# Minibinder replacements against a Metschnikowia bicuspidata cell wall protein

The target is the hyphally-regulated cell wall protein N-terminal domain-containing protein from Metschnikowia bicuspidata var. bicuspidata NRRL YB-4993.

Target sequence, possibly one domain of the protein: MKFCSTIALLALISGSFASLGGGYFSIETVTGVQLKLFLSKLDKIIYAGEEISAYVIENGLVKAYLTMNANGRLVMAQGRDRNFLVDVSKGDLDGYLSHKENEIFCLRKTEVFVSDSGCQNALEVKIRFWKMFS

Starting binder: MEELAEKLRRNPEFVRRAREVIERYSGGSEEKYRRYVEVIEEIIESRAAYELYKQLGPPPLIDFVIRALDLRIEELEEEEQ

Computed backbone of the complex, before any changes:
């Protein structure tokens, strides 16, 4: 009997335990007012827009290489900021995006920023993930 | 939710676009075709799809659902490598 065969079977079983969810992100005020805005993406740009983009969450992490730039703006870039998390473990409709356990983001026109200690000249928002597939 | 899925199954544009994506990726494989049909069924029966429909109506929903199908199938194809 070879241990490599056992490891391959366990890897397949582990893959079936991965928490995977696909869907979209909507943007609402911290008081729950729906803005009819979504996290939209075009090429490598993330923005708050009316276009709906699909995202995949794997074990709470956004697979689309969601990061932030030096100013804290959400961007798509090489590398993954593992502090961006969505809790989809309940298998239900939603989970809020967070960065370092902070669910509040700042919306300035179409630009979305992590909230460091509040938002100046920007609307405080939460970003809700809606799961459409597993 | 079931009401939305039935409306989409009766929508010729949705069915045509969904079939085009599924046939493109299945490449004649009956097994892949059935699997990808299960994907689109999961999507259109989701509460998330219904909530999006309530906000935006049919044309934006159809466009997005087809893109979500394409995304999920691409992931399934990659996992088979």
């Amino acid at each position: 009997m070879k241990f490599c065969s056992t490891i391959a079977l366990l890897a397949l079983i582990s893959g079936s335990f991965a928490s995977l969810g696909g869907g979209y992100f909507s943007i609402e005020t911290v008081t729950g007012v729906q803005l009819k805005l979504f996290l939209s993406k075009l090429d490598k740009i993330i923005y708050a827009g009316e276009e709906i983009s699909a995202y995949v969450i794997e074990n709470g992490l956004v697979k689309a290489y969601l990061t932030m730039n030096a100013n804290g703006r959400l961007v798509m870039a090489q590398g993954r900021d593992r502090n961006f998390l969505v809790d989809v473990s309940k298998g239900d409709l939603d989970g809020y995006l967070s960065h370092k356990e902070n669910e509040i983001f700042c919306l300035r026109k179409t630009e979305v920023f992590v909230s460091d200690s509040g938002c100046q000249n920007a609307l405080e928002v939460k970003i809700r993930f809606w799961k459409m597939f597993s | 939710m079931e009401e939305l899925a039935e409306k989409l199954r009766r929508n010729p544009e949705f069915v045509r676009r969904a079939r085009e994506v599924i046939e493109r990726y299945s490449g004649g494989s009956e097994e892949k075709y059935r699997r990808y049909v299960e994907v689109i069924e999961e999507i259109i029966e989701s509460r998330a799809a219904y909530e999006l429909y309530k906000q935006l109506g049919p044309p934006p929903l159809i466009d997005f659902v087809i893109r979500a199908l394409d995304l999920r199938i691409e992931e399934l194809e990659e996992e088979e490598q």

Every structure and every effect on binding described here is predicted by computation, not measured.

## p.Ala48Gly

The starting binder serves as the parent sequence. Its Ala48, in helix 4, lies against target Trp130, Lys131 and Met132 and forms a backbone hydrogen bond with target Tyr24.

With glycine here, the candidate is predicted to bind more tightly and becomes the parent sequence. The bond to Tyr24 survives, although the alanine's packing is gone. Binder Glu42 and Gln55 gain hydrogen bonds to target Ser134 and Gln34, respectively. Removing the methyl group may let the helix settle more comfortably against the target.

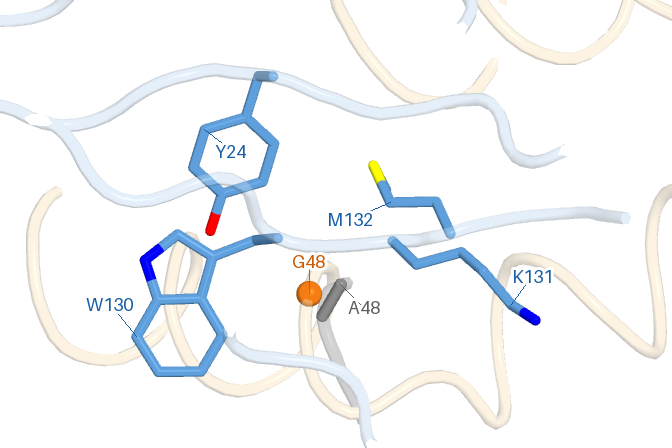
Replacement p.Ala48Gly beside target Tyr24, Trp130, Lys131 and Met132, with the old side chain in gray, the new one in orange and target residues in blue. These views use one predicted model apiece and draw its polar contacts as dashes; the text follows the consensus of the predictions, so the two can differ.

## p.Phe64Val

Binder Phe64, in helix 5, spreads its ring across target Tyr24, Ile52, Ser53, Ala54 and Met132.

The valine candidate is predicted to bind more weakly and is dropped. Val64 reaches only Ile52 and Met132. The short, branched side chain probably leaves part of this largely nonpolar surface uncovered, with nothing to compensate.

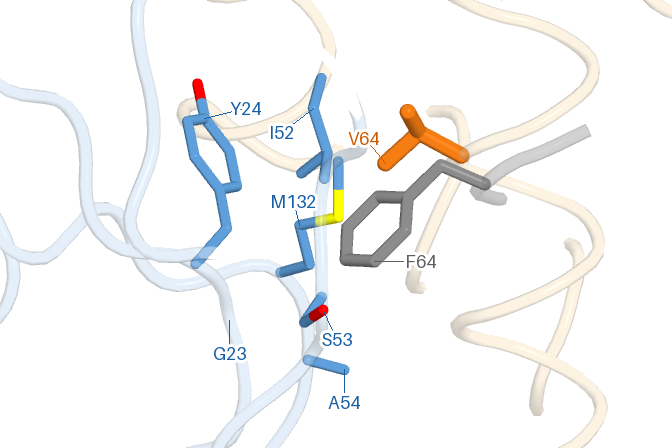
Replacement p.Phe64Val among target Gly23, Tyr24, Ile52, Ser53, Ala54 and Met132.

## p.Ile40Leu/p.Pro58Leu

Neither binder Ile40, in helix 3, nor Pro58, in helix 5, has a lasting contact with the target.

Tighter binding is predicted for the pair, and both replacements enter the parent sequence. The leucines also make no consistent target contact, so the interface does not explain the gain. Leucine favors helices more than either old residue and might steady the binder's fold, but the two contributions cannot be separated.

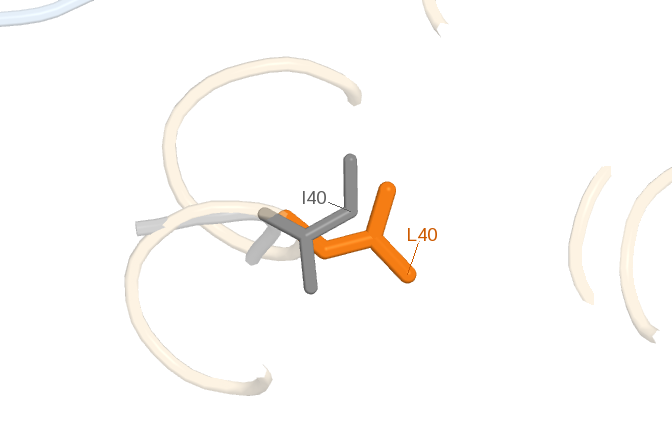
Replacement p.Ile40Leu, with no target residue near enough to be drawn.

## p.Ala68Ile

Binder Ala68, in helix 5, only grazes target Phe133.

This candidate is predicted to bind more tightly and takes over as the parent sequence. Ile68 rests against target Gly23, Ala54, Met132 and Phe133. The larger hydrocarbon side chain appears to fill a nonpolar space that alanine leaves open. That seems to outweigh the loss of the recently gained hydrogen bond from binder Glu42 to target Ser134 and of binder Ile43's contact with Phe133.

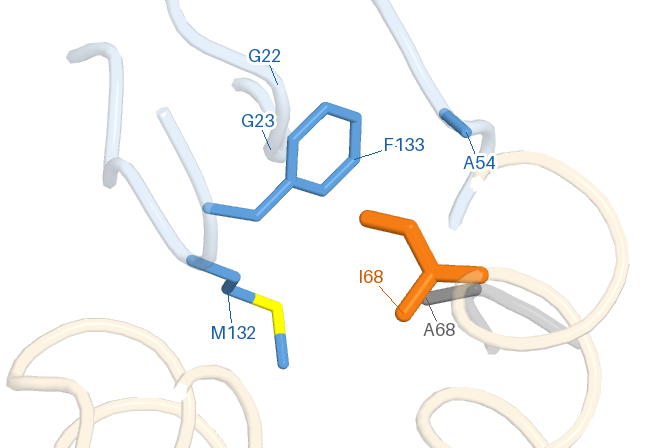
Replacement p.Ala68Ile among target Gly22, Gly23, Ala54, Met132 and Phe133.

## p.Val65Ile

Binder Val65, also in helix 5, makes only glancing contact with target Met132.

Predicted binding is essentially unchanged, and the parent sequence keeps valine. Ile65 brushes Met132 just as lightly, so the extra carbon apparently finds no further target surface to cover.

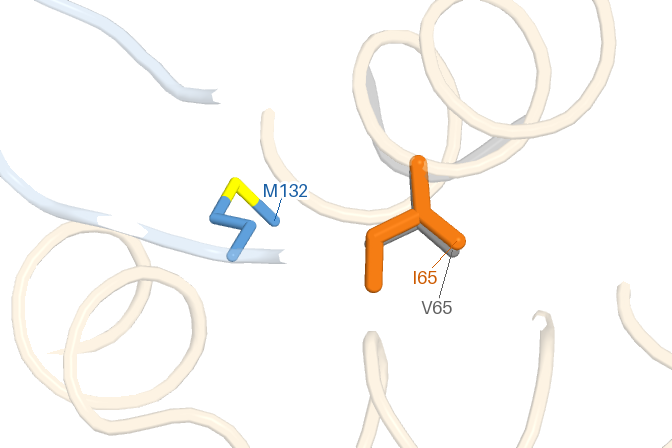
Replacement p.Val65Ile next to target Met132.

## p.Arg47Phe

Binder Arg47, at the start of helix 4, lies against target Asp92.

Phenylalanine gives a candidate that is predicted to bind much more weakly, and it is not kept. Phe47 loses Asp92 and only skims target Met132. A flexible, positively charged side chain plausibly suits the acidic loop residue better than a neutral ring, although the arginine's modelled contact is packing and not a salt bridge.

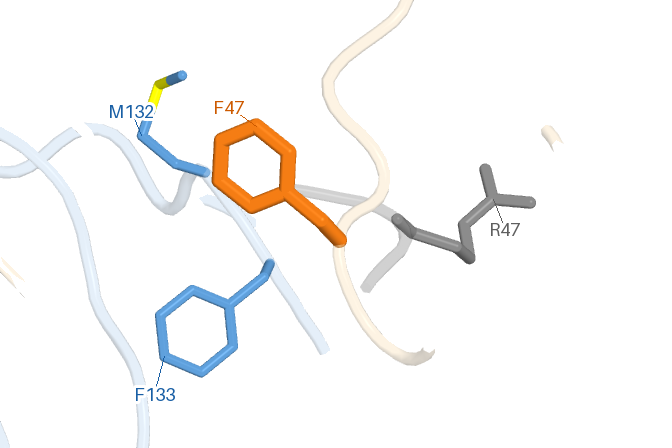
Replacement p.Arg47Phe near target Met132 and Phe133, with the old binder superimposed on the new pose.

## p.Ile43Val/p.Ser46Asp

Binder Ile43, in helix 3, and Ser46, in the loop that follows, both touch target Met132.

The candidate is predicted to bind far more weakly, so the parent sequence stands. No reliable bound arrangement emerges from which to read new contacts. Valine could withdraw some cover from the methionine, and aspartate could put a charge against its nonpolar side chain. Either or both may be responsible.

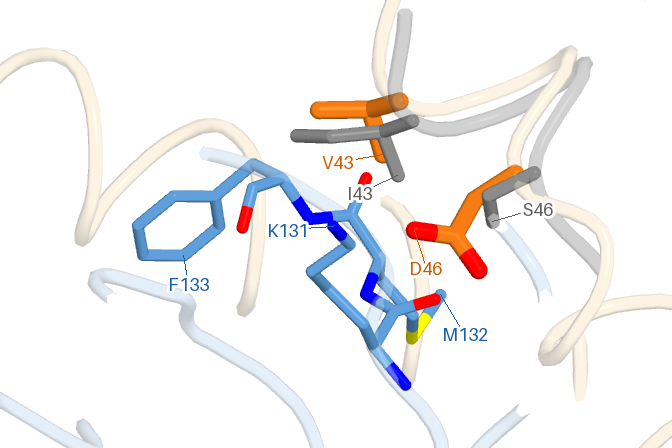
Replacements p.Ile43Val/p.Ser46Asp near target Lys131, Met132 and Phe133, with the candidate overlaid on the parent sequence's pose.

## p.Arg47Tyr/p.Phe64Leu

In the parent sequence, Arg47 meets target Asp92, while Phe64 covers target Tyr24, Ile52, Ser53, Ala54 and Met132.

Much weaker binding is predicted, and neither replacement is carried forward. Tyr47 leans on target Leu93 instead of Asp92. Leu64 holds on to Tyr24, Ile52 and Met132 but misses Ser53 and Ala54. The result is consistent with p.Arg47Phe and p.Phe64Val, yet it does not show how much each replacement costs.

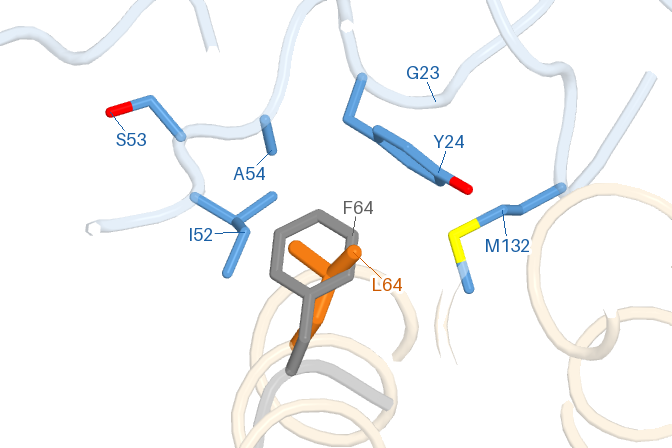
Replacement p.Phe64Leu among target Gly23, Tyr24, Ile52, Ser53, Ala54 and Met132.

## p.Phe64Arg

Here a long, charged side chain replaces the binder ring that spans target Tyr24, Ile52, Ser53, Ala54 and Met132.

The candidate is predicted to bind about as tightly as the parent sequence, which retains Phe64. Arg64 lies along target Ile52 and hydrogen bonds to the backbone of target Glu50.

The surrounding contacts shift as well. Binder Leu52 loses a backbone hydrogen bond to target Tyr24 but reaches target Met132. Binder Leu56 moves from target Phe38 and Ile52 to target Lys36, and binder Glu42 regains a hydrogen bond to target Ser134. The new interactions, particularly arginine's own hydrogen bond, may offset the lost ring packing.

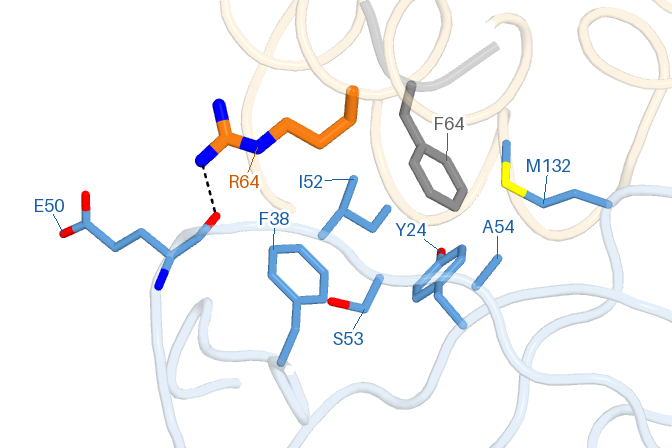
Replacement p.Phe64Arg with target Tyr24, Phe38, Glu50, Ile52, Ser53, Ala54 and Met132.

## p.Phe64Ile

Isoleucine takes the place of binder Phe64 and its broad contact with target Tyr24, Ile52, Ser53, Ala54 and Met132.

This replacement is set aside, as the candidate is predicted to bind much more weakly. Ile64 touches only target Ile52, and neighboring binder Ile68 comes away from target Gly23 and Ala54. Binder Leu52 and Glu42 shift as they do with arginine.

Being hydrophobic is apparently not enough at position 64. Like valine, isoleucine branches close to the backbone and offers neither the ring's breadth nor arginine's hydrogen bond. The disturbance of Ile68 may be why it fares worse than valine.

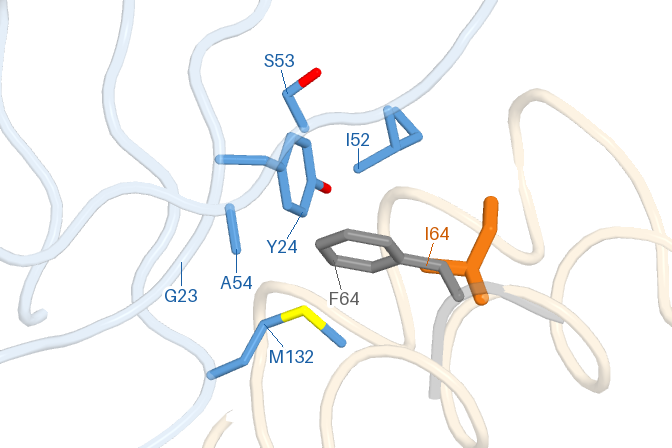
Replacement p.Phe64Ile among target Gly23, Tyr24, Ile52, Ser53, Ala54 and Met132.

## p.Ile68Lys

Binder Ile68 occupies the space bounded by target Gly23, Ala54, Met132 and Phe133.

With lysine, the binder is predicted to bind far more weakly, and isoleucine stays. The complex cannot be modelled with confidence. A likely cause is that lysine brings a charge into a nonpolar site with no acidic partner. Together with the alanine comparison, this suggests that the position needs both bulk and hydrophobicity.

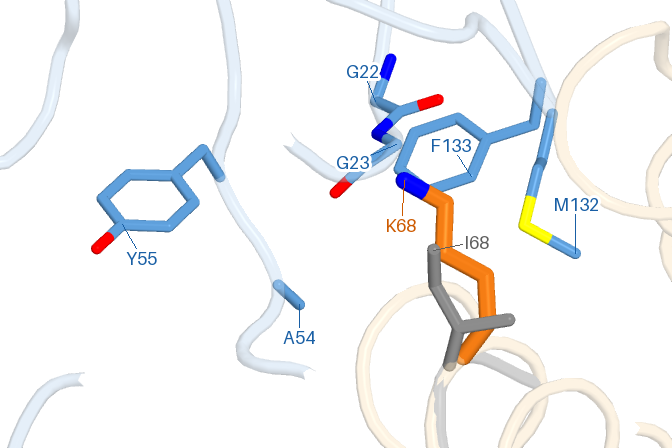
Replacement p.Ile68Lys near target Gly22, Gly23, Ala54, Tyr55, Met132 and Phe133, with the candidate overlaid on the parent sequence's pose.

## p.Leu52Glu/p.Leu56Lys

Binder Leu52 and Leu56, a turn apart in helix 4, both press against target Phe38 and Ile52. Binder Leu52 also contacts target Tyr24 and forms a backbone hydrogen bond with it.

The doubly charged candidate is predicted to bind much more weakly and is discarded. Its placement on the target is uncertain. Charged groups are costly to strip of water and probably make poor cover for this hydrophobic patch, though the effect cannot be assigned to either replacement alone.

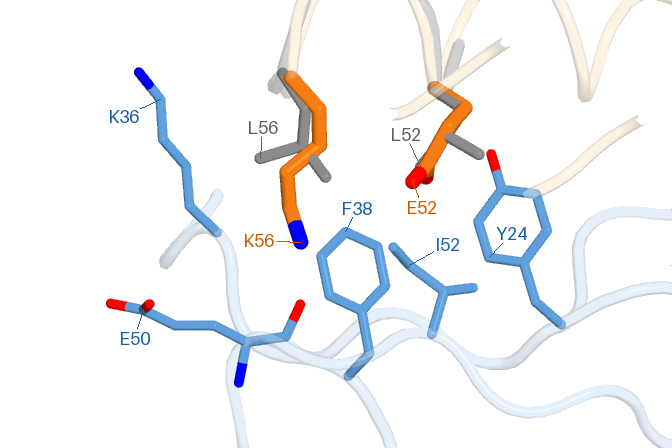
Replacements p.Leu52Glu/p.Leu56Lys near target Tyr24, Lys36, Phe38, Glu50 and Ile52, with the candidate overlaid on the parent sequence's pose.

## p.Leu52Gln

This candidate changes only binder Leu52, which sits against target Tyr24, Phe38 and Ile52 and has the backbone hydrogen bond to Tyr24.

Again the prediction is much weaker binding, so leucine remains. Gln52 still touches target Tyr24 and Ile52, but loses Phe38 and the backbone bond. Binder Gln55 also gives up its hydrogen bond and packing with target Gln34. Even an uncharged polar group seems ill suited to this patch, and the disruption appears to spread along the helix.

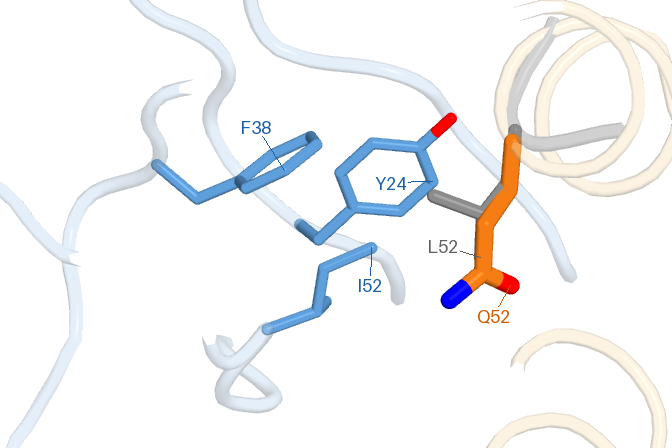
Replacement p.Leu52Gln beside target Tyr24, Phe38 and Ile52.

## p.Arg72Gln

Binder Arg72, in helix 5, lies against target Phe133 and hydrogen bonds to the backbone of Ser134, the last residue of the target chain shown.

The glutamine candidate is predicted to bind far more weakly and is not adopted. Gln72 keeps the Phe133 contact but loses the hydrogen bond. A salt bridge between binder Glu75 and target Lys63 appears without making up the difference. Arginine's reach and positive charge probably both help it hold the end of the target chain.

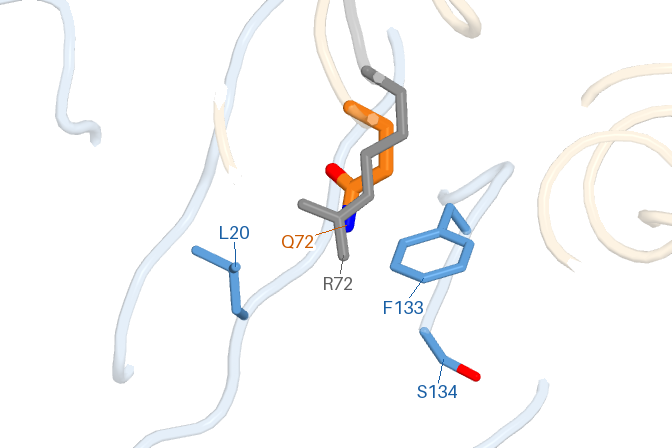
Replacement p.Arg72Gln near target Leu20, Phe133 and Ser134.

## p.Leu71Ala

In the parent sequence, Leu71 of helix 5 has only a marginal contact with target Ala54.

Shortening it makes no appreciable difference to predicted binding, and the parent sequence is left as it is. Ala71 has no persistent target contact, and binder Ile68 loses touch with target Gly23. Position 71 seems peripheral enough that its bulk adds little.

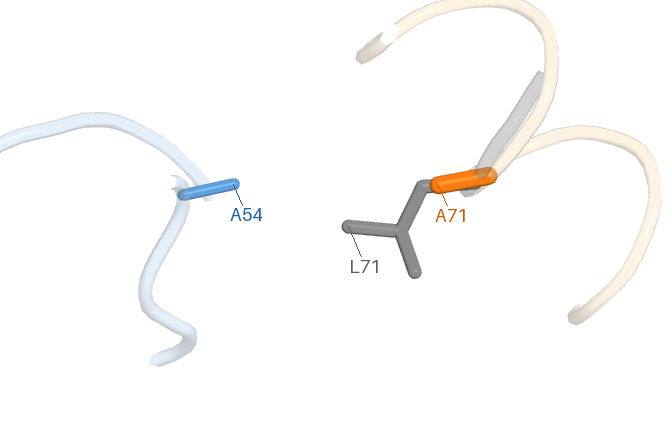
Replacement p.Leu71Ala beside target Ala54.

## p.Ala49Trp

Binder Ala49, in helix 4, lightly brushes target Met132.

Tryptophan leaves the candidate predicted to bind much more weakly, and alanine is retained. No dependable model of the complex results. The large ring probably has no room beside binder Gly48, where the backbone approaches the target closely, so a light contact need not signal space to fill.

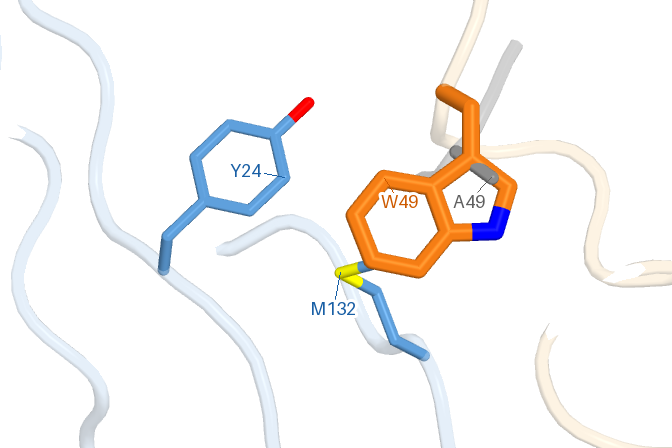
Replacement p.Ala49Trp near target Tyr24 and Met132, with the candidate overlaid on the parent sequence's pose.

## The resulting binder

The best design carries p.Ile40Leu/p.Ala48Gly/p.Pro58Leu/p.Ala68Ile. It is predicted to bind much more tightly than the starting binder, and its interface is modelled with confidence.

Final binder: MEELAEKLRRNPEFVRRAREVIERYSGGSEEKYRRYVEVLEEIIESRGAYELYKQLGLPPLIDFVIRILDLRIEELEEEEQ

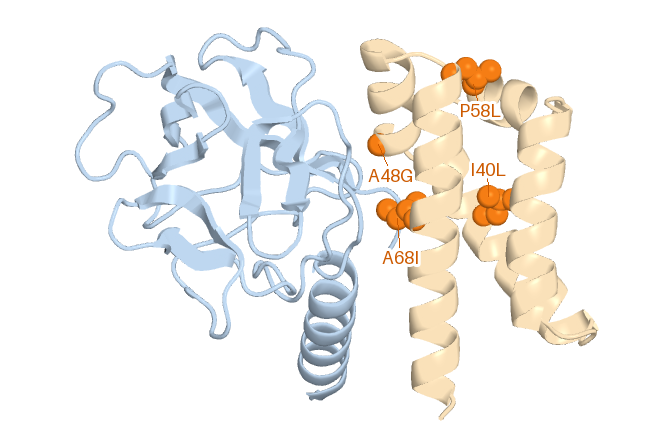
The whole final complex, with the target in pale blue, the binder in pale orange and side chains that differ from the start as orange spheres.

## What the predictions favor

The predictions favor nonpolar cover for two adjoining target patches. Binder Leu52 and Leu56 cover target Phe38 and Ile52, with the evidence strongest for leucine at binder position 52. Binder Ile68 fills the space by target Ala54, Met132 and Phe133. Binder Phe64 links the patches, and among its replacements only arginine holds level, through different contacts.

Small residues are favored where helix 4 approaches target Tyr24 and Met132: glycine at binder position 48 and alanine at 49. At the edges, arginine is preferred at binder position 47, by target Asp92, and at 72, by target Ser134. Binder positions 65 and 71 tolerate the modest changes tried, while leucines at 40 and 58 help as a pair without steady target contact.

The changes to avoid in the binder are polar or charged side chains at 52, lysine at 68, valine or isoleucine at 64, an aromatic ring at 47 or 49, glutamine at 72, and the combination of Val43 with Asp46 beside target Met132.